Mutating a nanobody against a molybdopterin synthase sulfur carrier subunit

The target is the molybdopterin synthase sulfur carrier subunit from Actinomycetes: MTTTDERTTGRAGEATTTVHVRAFAAARAALGWSERDLPTGSGVSVGDLLAGVLADAPDAVDVVARCSVLVDGVRADRSAPVPLGAVVDLLPPFAGG

The starting binder is a nanobody of 123 residues: QVQLQESGGGLVQPGGSLRLSCAASGFPILASEMNWVRQAPGEGREWVSSIGPFSDTTYYADSVKGRFTIARDNVKNTLYLLMDSLKSDDTAVYYCARPKNVLRPGERNFESWGQGTQVTVSS

Computed backbone of the complex, before any changes:
């Protein structure tokens, strides 16, 4: 289209990076895996990463939407950036019992 | 099954306001980056605004900053564009769209589009 279709300042889809995602408890059950490496461009937010996780697992959206997210061990909001090479943990709320 | 349907366009005087809606079905808009893109007569498509998945993070083209607001209602699965202080340059067909790959934000490929809604700002 045009070169002015840039969505945000500072986002780039060039550098090869792998973000390592770990899914726990109900998130693991809903996603069908415990760990996964995602090829991810720079400028990706936590929210973007969750959308990427759900691309081939749309039925897990409700479980994943309720997860707390740790980025390199630190709790992060959905707007927070995901650093290159980060480890991301998906921690669903406890159901009790 | 993914469907996007824009509405709310119309004829408005300069300085006027409009609210566009994009009703989505087949996917939850919370889990997708949602975009507004416009196309003026005889011109290419121009990105207008985005809202990130799972967050309230919003982005705007310089030409609309301070005048337009993107929002979504996850219960109604509907995306909005609130347009204030409209100018003749805003005349265009407005589309809502989803990107092909959210993990590569530098790629400008949108995979799903609505039919568009016409906004005309009379001179």
């Amino acid at each position: 289209m045009t070169t002015t279709d840039e969505r945000t300042t500072g986002r780039a889809g060039e550098a090869t990076t792998t973000v390592h995602v770990r899914a726990f408890a109900a998130a693991r059950a809903a996603l069908g895996w415990s760990e996964r490496d995602l090829p991810t461009g720079s400028g990706v937010s936590v929210g973007d990463l969750l959308a990427g996780v759900l691309a081939d697992a749309p039925d897990a959206v409700d479980v994943v939407a309720r997860c707390s997210v740790l980025v390199d061990g630190v709790r992060a909001d959905r707007s927070a950036p995901v650093p290159l090479g980060a480890v991301v943990d998906l921690l669903p709320p406890f159901a009790g019992g | 099954q993914v469907q996007l349907q824009e509405s709310g366009g119309g004829l408005v005087q300069p300085g006027g306001s409009l609210r566009l809606s994009c009703a989505a079905s087949g996917f939850p808009i919370l889990a997708s980056e949602m975009n507004w893109v416009r196309q003026a007569p005889g011109e290419g498509r121009e990105w207008v605004s985005s809202i990130g998945p799972f967050s309230d993070t919003t982005y705007y083209a310089d030409s609309v900053k301070g005048r337009f607001t993107i929002a979504r209602d996850n219960v109604k699965n509907t995306l909005y564009l609130l347009m204030d202080s409209l100018k003749s340059d805003d005349t265009a067909v407005y589309y809502c769209a989803r990107p092909k790959n959210v993990l590569r934000p530098g790629e400008r490929n949108f995979e799903s589009w609505g039919q568009g809604t016409q906004v005309t700002v009379s001179s």

The target site combines a helix running from Gly47 to Leu54, nearby Val61, Ala65 and Arg78, and a strand and loop spanning Leu38 to Val44. Much of this surface is nonpolar, although it includes acidic Asp48 and Asp62. The binder approaches with its three variable loops, CDR1, CDR2 and CDR3, and initially also reaches the target's N-terminal segment. Numbering is sequential along each chain and follows no antibody scheme. All structures and outcomes here are computed predictions, not laboratory measurements.

The first variant is p.Val102Arg/p.Pro105Trp, in CDR3, where Val102 rests on target Asp48 and Ala51, and Pro105 on target Arg11 and Val44. The predicted outcome is a loss of affinity relative to the start. No reliable pose emerges, though both larger side chains may be hard to accommodate.

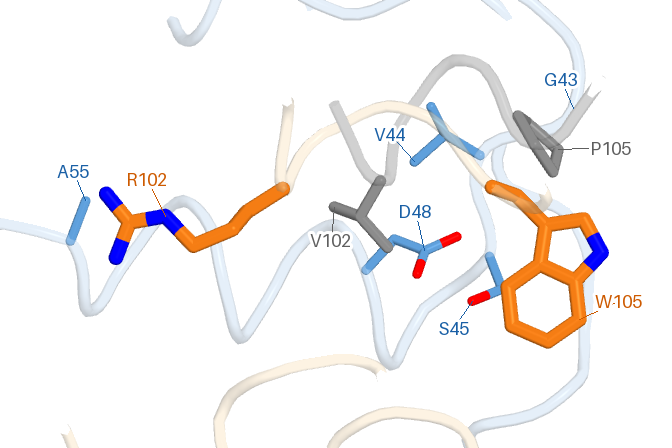
The p.Val102Arg/p.Pro105Trp sites near target Val44, Asp48 and Ala55, with the old binder overlaid on the new pose, old side chains gray, new ones orange and target residues blue. Each close-up shows one of several predicted models, with close polar atoms joined by dashes; a bond that most other predictions lack is treated as absent in the text.

In CDR2, p.Phe54Arg/p.Ser55Leu replaces a ring that touches target Gly47, Leu50, Ala51, Leu54, Ala65 and Arg78, and a serine that also meets Arg78. Predicted binding is far down against the running best. The pose is uncertain, but a charged arginine plausibly suits this largely hydrophobic patch poorly.

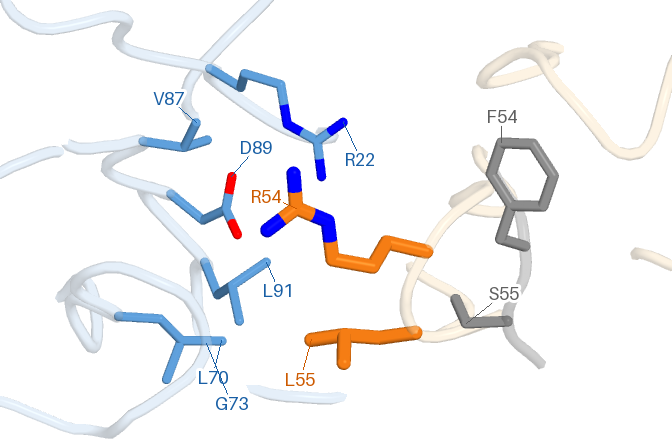
The p.Phe54Arg/p.Ser55Leu sites, overlaid on the new pose, with target Arg22, Leu70 and Asp89.

The variant p.Leu103Ile/p.Pro105Glu alters Pro105 together with Leu103, which lies against target Leu38, Leu49 and Gly52 and shares a backbone hydrogen bond with target Gly41. Should the binder carry both, its affinity is expected to fall sharply. The new contacts cannot be placed reliably; branching near the backbone or losing proline's rigidity could disturb the loop.

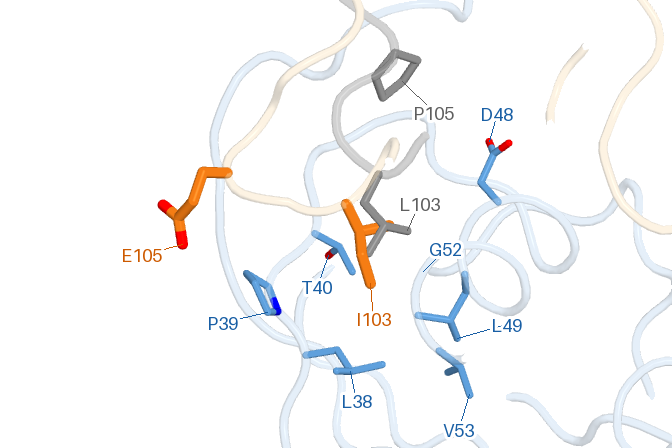
The p.Leu103Ile/p.Pro105Glu sites with target Leu38, Leu49 and Gly52.

With p.Val102Thr/p.Pro105Asp, polar groups replace the valine beside target Asp48 and the proline beside target Val44. The modelled affinity trails that of the running best by a wide margin. No dependable pose results, but lost nonpolar packing or added negative charge could be responsible.

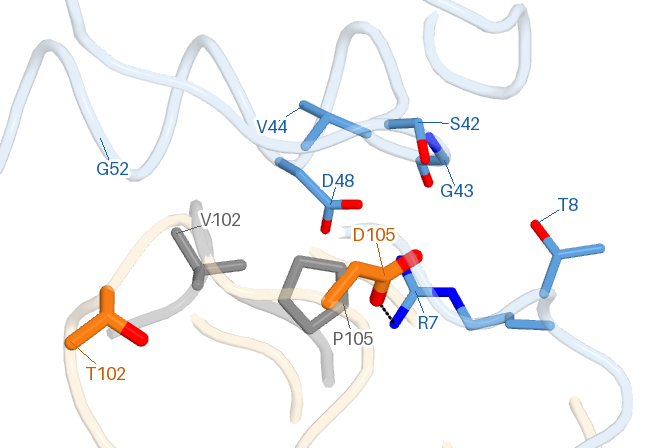
The p.Val102Thr/p.Pro105Asp sites with target Arg7, Val44 and Asp48.

The mutation p.Asn35Leu changes a CDR1 residue with no persistent target contact. In predicted binding, it underperforms the running best. Its pose is unresolved, and the contacts offer no explanation.

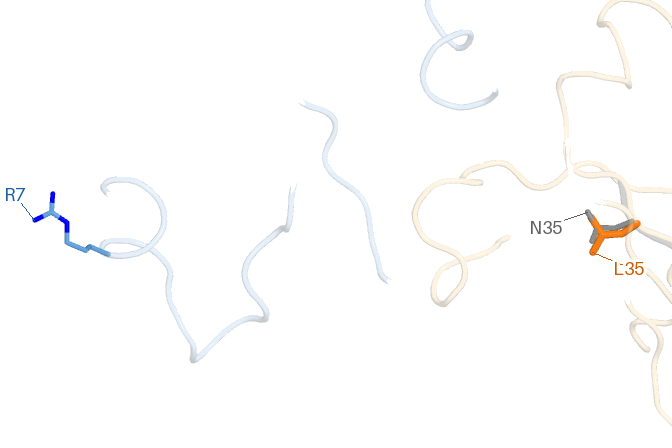
The p.Asn35Leu site with target Arg7.

Next, p.Ser55Gln/p.Val102Lys lengthens the side chains that meet target Arg78 and the Asp48–Ala51 surface, respectively. The pair is estimated to diminish binding. The geometry is again uncertain, but placing a positive charge near an acidic residue apparently does not guarantee a gain.

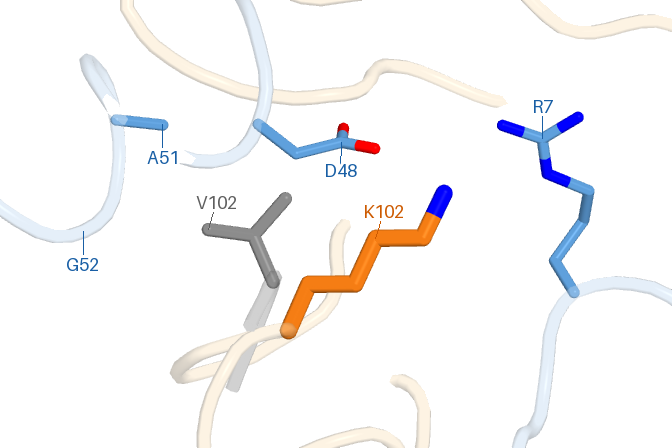
The p.Val102Lys site with target Asp48, Ala51 and Gly52.

In CDR3, p.Gly106Lys adds a side chain where glycine makes no lasting contact. The predicted outcome is essentially unchanged affinity, so the starting design remains the running best. The pose shifts and Lys106 hydrogen-bonds to target Ser42, a bond that may only replace interactions with water.

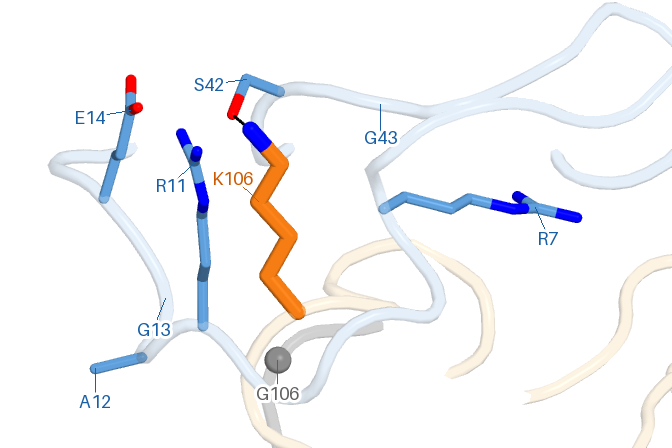
The p.Gly106Lys site with target Glu14, Ser42 and Gly43.

The mutation p.Gly52Arg replaces a binder CDR2 glycine that likewise has no stable target partner. Predicted binding is up, and this variant becomes the running best. In a shifted pose, Arg52 forms a salt bridge with target Asp48, hydrogen-bonds to the backbone of target Gly43 and lies against target Arg7 despite their like charges. Binder Pro105 and Arg108 gain contacts with target Arg7 and Thr8, respectively. Pairing with Asp48 probably outweighs the repulsion.

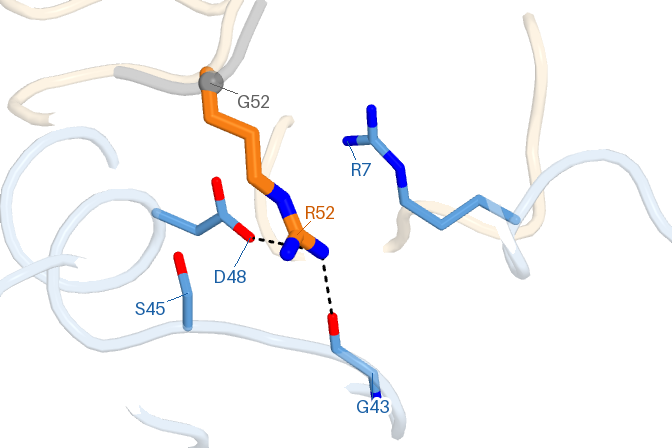
The p.Gly52Arg site with target Arg7, Gly43 and Asp48.

On this background, p.Phe110Tyr adds a hydroxyl to a CDR3 ring that does not consistently touch the target. With it, affinity is expected to hold about steady, and the mutation is not retained. Tyrosine finds no regular partner either, which probably explains the indifference.

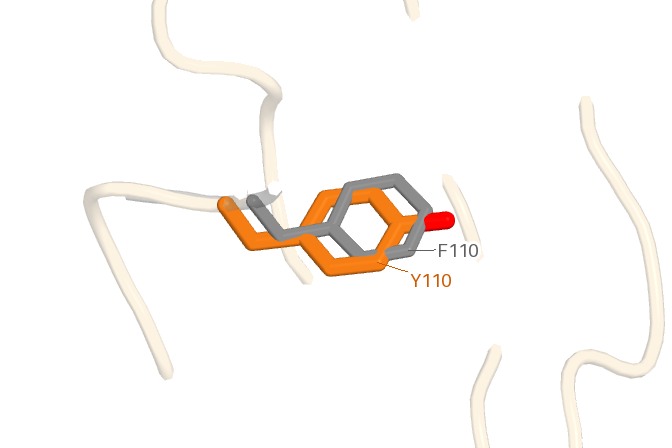
The p.Phe110Tyr site, with no target residue near enough to draw.

The variant p.Leu103Val/p.Arg108Gly shortens the leucine lying among target Leu38, Leu49 and Gly52, and removes an arginine that now pairs with target Asp5 and touches Thr8. Its computed affinity falls far short of the running best. Val103 touches only target Pro39, without the Gly41 backbone bond, and Gly108 holds no contact. Binder Glu33 and Arg52 also lose target Arg7. Weaker anchoring of CDR3 is a likely cause, though either mutation could be responsible.

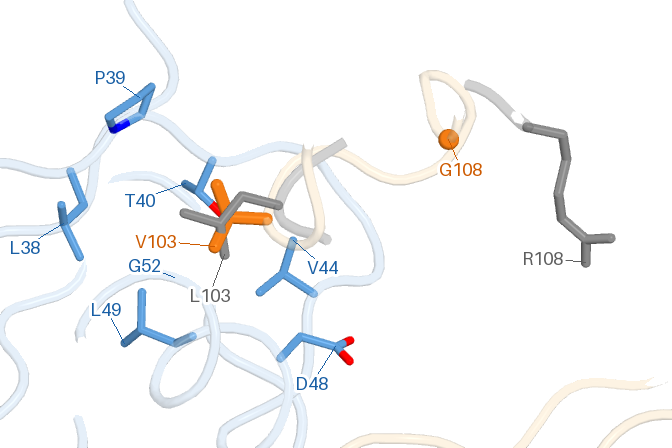
The p.Leu103Val/p.Arg108Gly sites with target Leu38, Pro39 and Leu49.

The pair p.Pro99Val/p.Glu107Tyr changes two CDR3 residues that lack sustained target contacts. It outperforms the running best in predicted binding and is carried forward with Arg52. Neither new residue engages the target, while the pose shifts and binder Glu33 and Arg52 part from target Arg7, removing both a salt bridge and a like-charge pairing. The contacts do not clearly explain the gain; altered loop shape is one possibility.

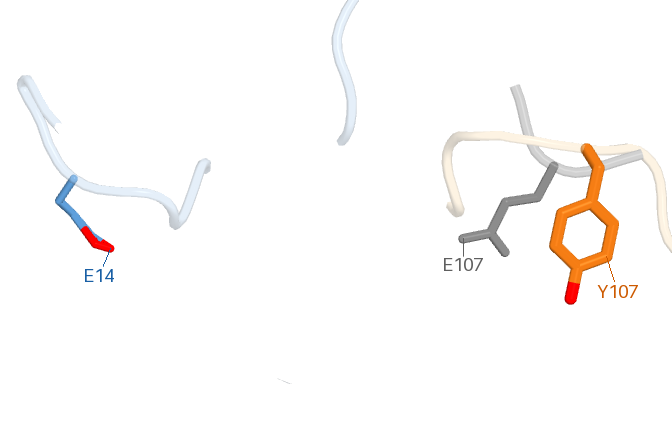
The p.Glu107Tyr site with target Glu14.

With p.Phe54Leu/p.Val102Pro, the binder exchanges the ring on the hydrophobic patch and the valine that now touches only target Asp48. Binding is estimated to weaken. Binder Leu54 keeps just target Leu50 and Ala65, while Pro102 meets target Asp48 and Ala51. As the pose moves, binder Asn101 gains target Ala55, and Leu103 gains target Thr40 but loses its Gly41 bond. That lost bond and the reduced coverage of the patch may both matter.

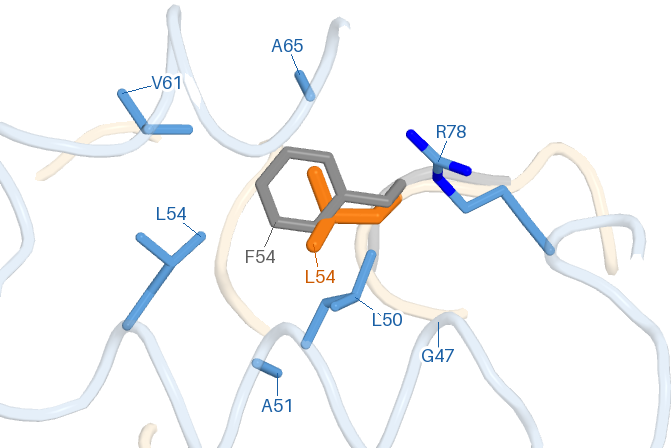
The p.Phe54Leu site, overlaid on the new pose, with target Leu50, Ala65 and Arg78.

The variant p.Arg52Gln/p.Val102Asn puts amides in place of the arginine paired with target Asp48 and the valine resting on it. The predicted outcome is a large loss of affinity. Both amides hydrogen-bond to Asp48 in an altered pose, and binder Ala31 settles against target Val61. Neutral hydrogen bonds seem a poor substitute for a salt bridge with nonpolar packing beside it.

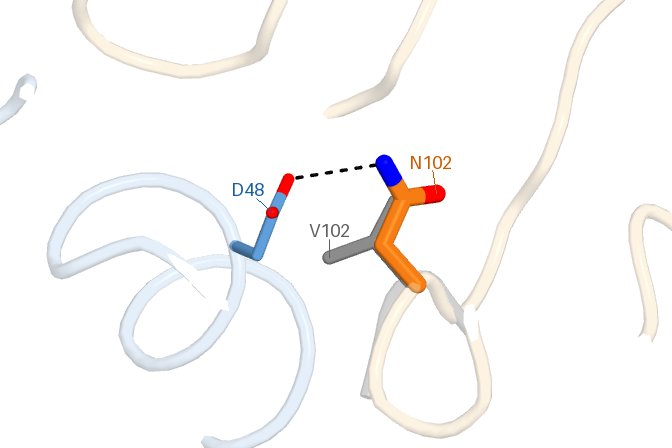
The p.Val102Asn site, overlaid on the new pose, with target Asp48.

Next, p.Ala31Gly/p.Val102Ala trims a CDR1 alanine that grazes target Ala51, Leu54 and Val61, along with the valine on target Asp48. Modelled binding is down against the running best. The pose shifts, Gly31 brushes only Ala51, and Ala102 still meets Asp48. Looser packing or greater loop flexibility could account for the decline.

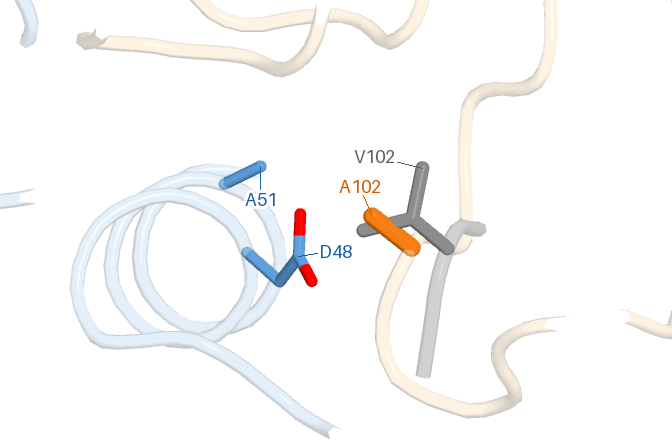
The p.Val102Ala site with target Asp48 and Ala51.

The variant p.Ala31Gly/p.Arg52Ser trims the same lightly contacting alanine and replaces the arginine that bridges to target Asp48. Should the binder carry both, its affinity is expected to drop steeply. In the shifted pose, Gly31 skims target Ala51 and Val61, and Ser52 has no stable partner. Both variants that remove Arg52 thus suffer large predicted losses, consistent with an important salt bridge.

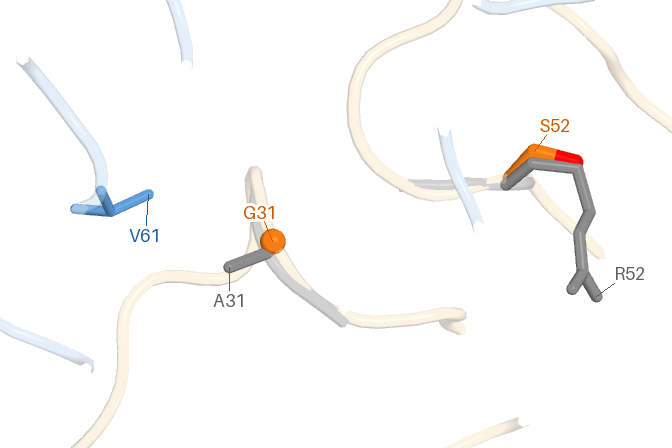
The p.Ala31Gly/p.Arg52Ser sites, overlaid on the new pose, with target Val61.

In CDR2, p.Pro53Asn replaces a proline resting on target Ala51. The predicted affinity lags far behind that of the running best. Asn53 keeps that contact and adds hydrogen bonds to target Asp48 and the Gly47 backbone as the pose shifts, so contacts alone do not explain the loss. Proline may hold the loop in a shape that positions neighbouring Arg52 and Phe54.

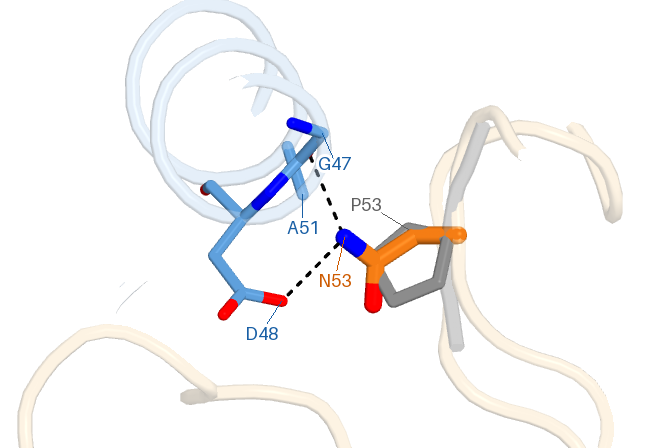
The p.Pro53Asn site with target Gly47, Asp48 and Ala51.

The variant p.Pro28Arg/p.Tyr107Glu replaces a CDR1 proline that touches target Val61 and restores glutamate where Tyr107 has no regular contact. It surpasses the running best in predicted binding and is retained. Arg28 preserves the Val61 contact and adds a salt bridge to target Asp62, Glu107 remains unengaged, and binder Leu103 gains target Thr40. The new bridge is a plausible cause, although the two mutations are not tested separately.

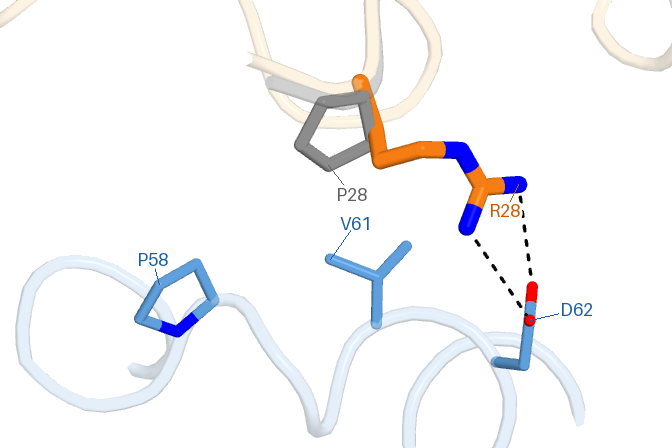
The p.Pro28Arg site with target Pro58, Val61 and Asp62.

The best design overall therefore carries p.Pro28Arg/p.Gly52Arg/p.Pro99Val. Its interface is modelled with confidence, and it is predicted to bind far better than the start. Its sequence is: QVQLQESGGGLVQPGGSLRLSCAASGFRILASEMNWVRQAPGEGREWVSSIRPFSDTTYYADSVKGRFTIARDNVKNTLYLLMDSLKSDDTAVYYCARVKNVLRPGERNFESWGQGTQVTVSS

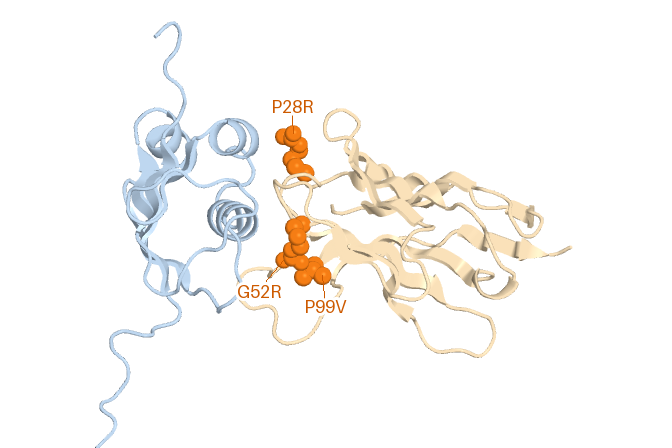
The final complex, with the target pale blue, the binder pale orange and side chains that differ from the start as orange spheres.

Against this target, the predictions favor hydrophobic anchors supported by well-placed arginines. Binder position 54 suits a phenylalanine spanning the patch around target Leu50, Leu54 and Ala65. Position 103 suits a leucine lying among target Leu38, Val44 and Leu49, with its backbone bonded to Gly41. An arginine at binder position 52 pairs with target Asp48, and another at 28 reaches target Asp62. Proline is preferred at 53 and a compact, nonpolar valine at 102. Of these preferences, only Arg52 and Pro53 are isolated by single mutations.

The predictions disfavor shrinking or charging the phenylalanine anchor, substituting isoleucine or valine for the leucine anchor, and replacing binder Val102 or Pro105, although all of this rests on paired mutations. They also disfavor leucine at binder position 35. Extra hydrogen bonds alone are a poor guide here, since several variants gain them while predicted affinity stays level or falls.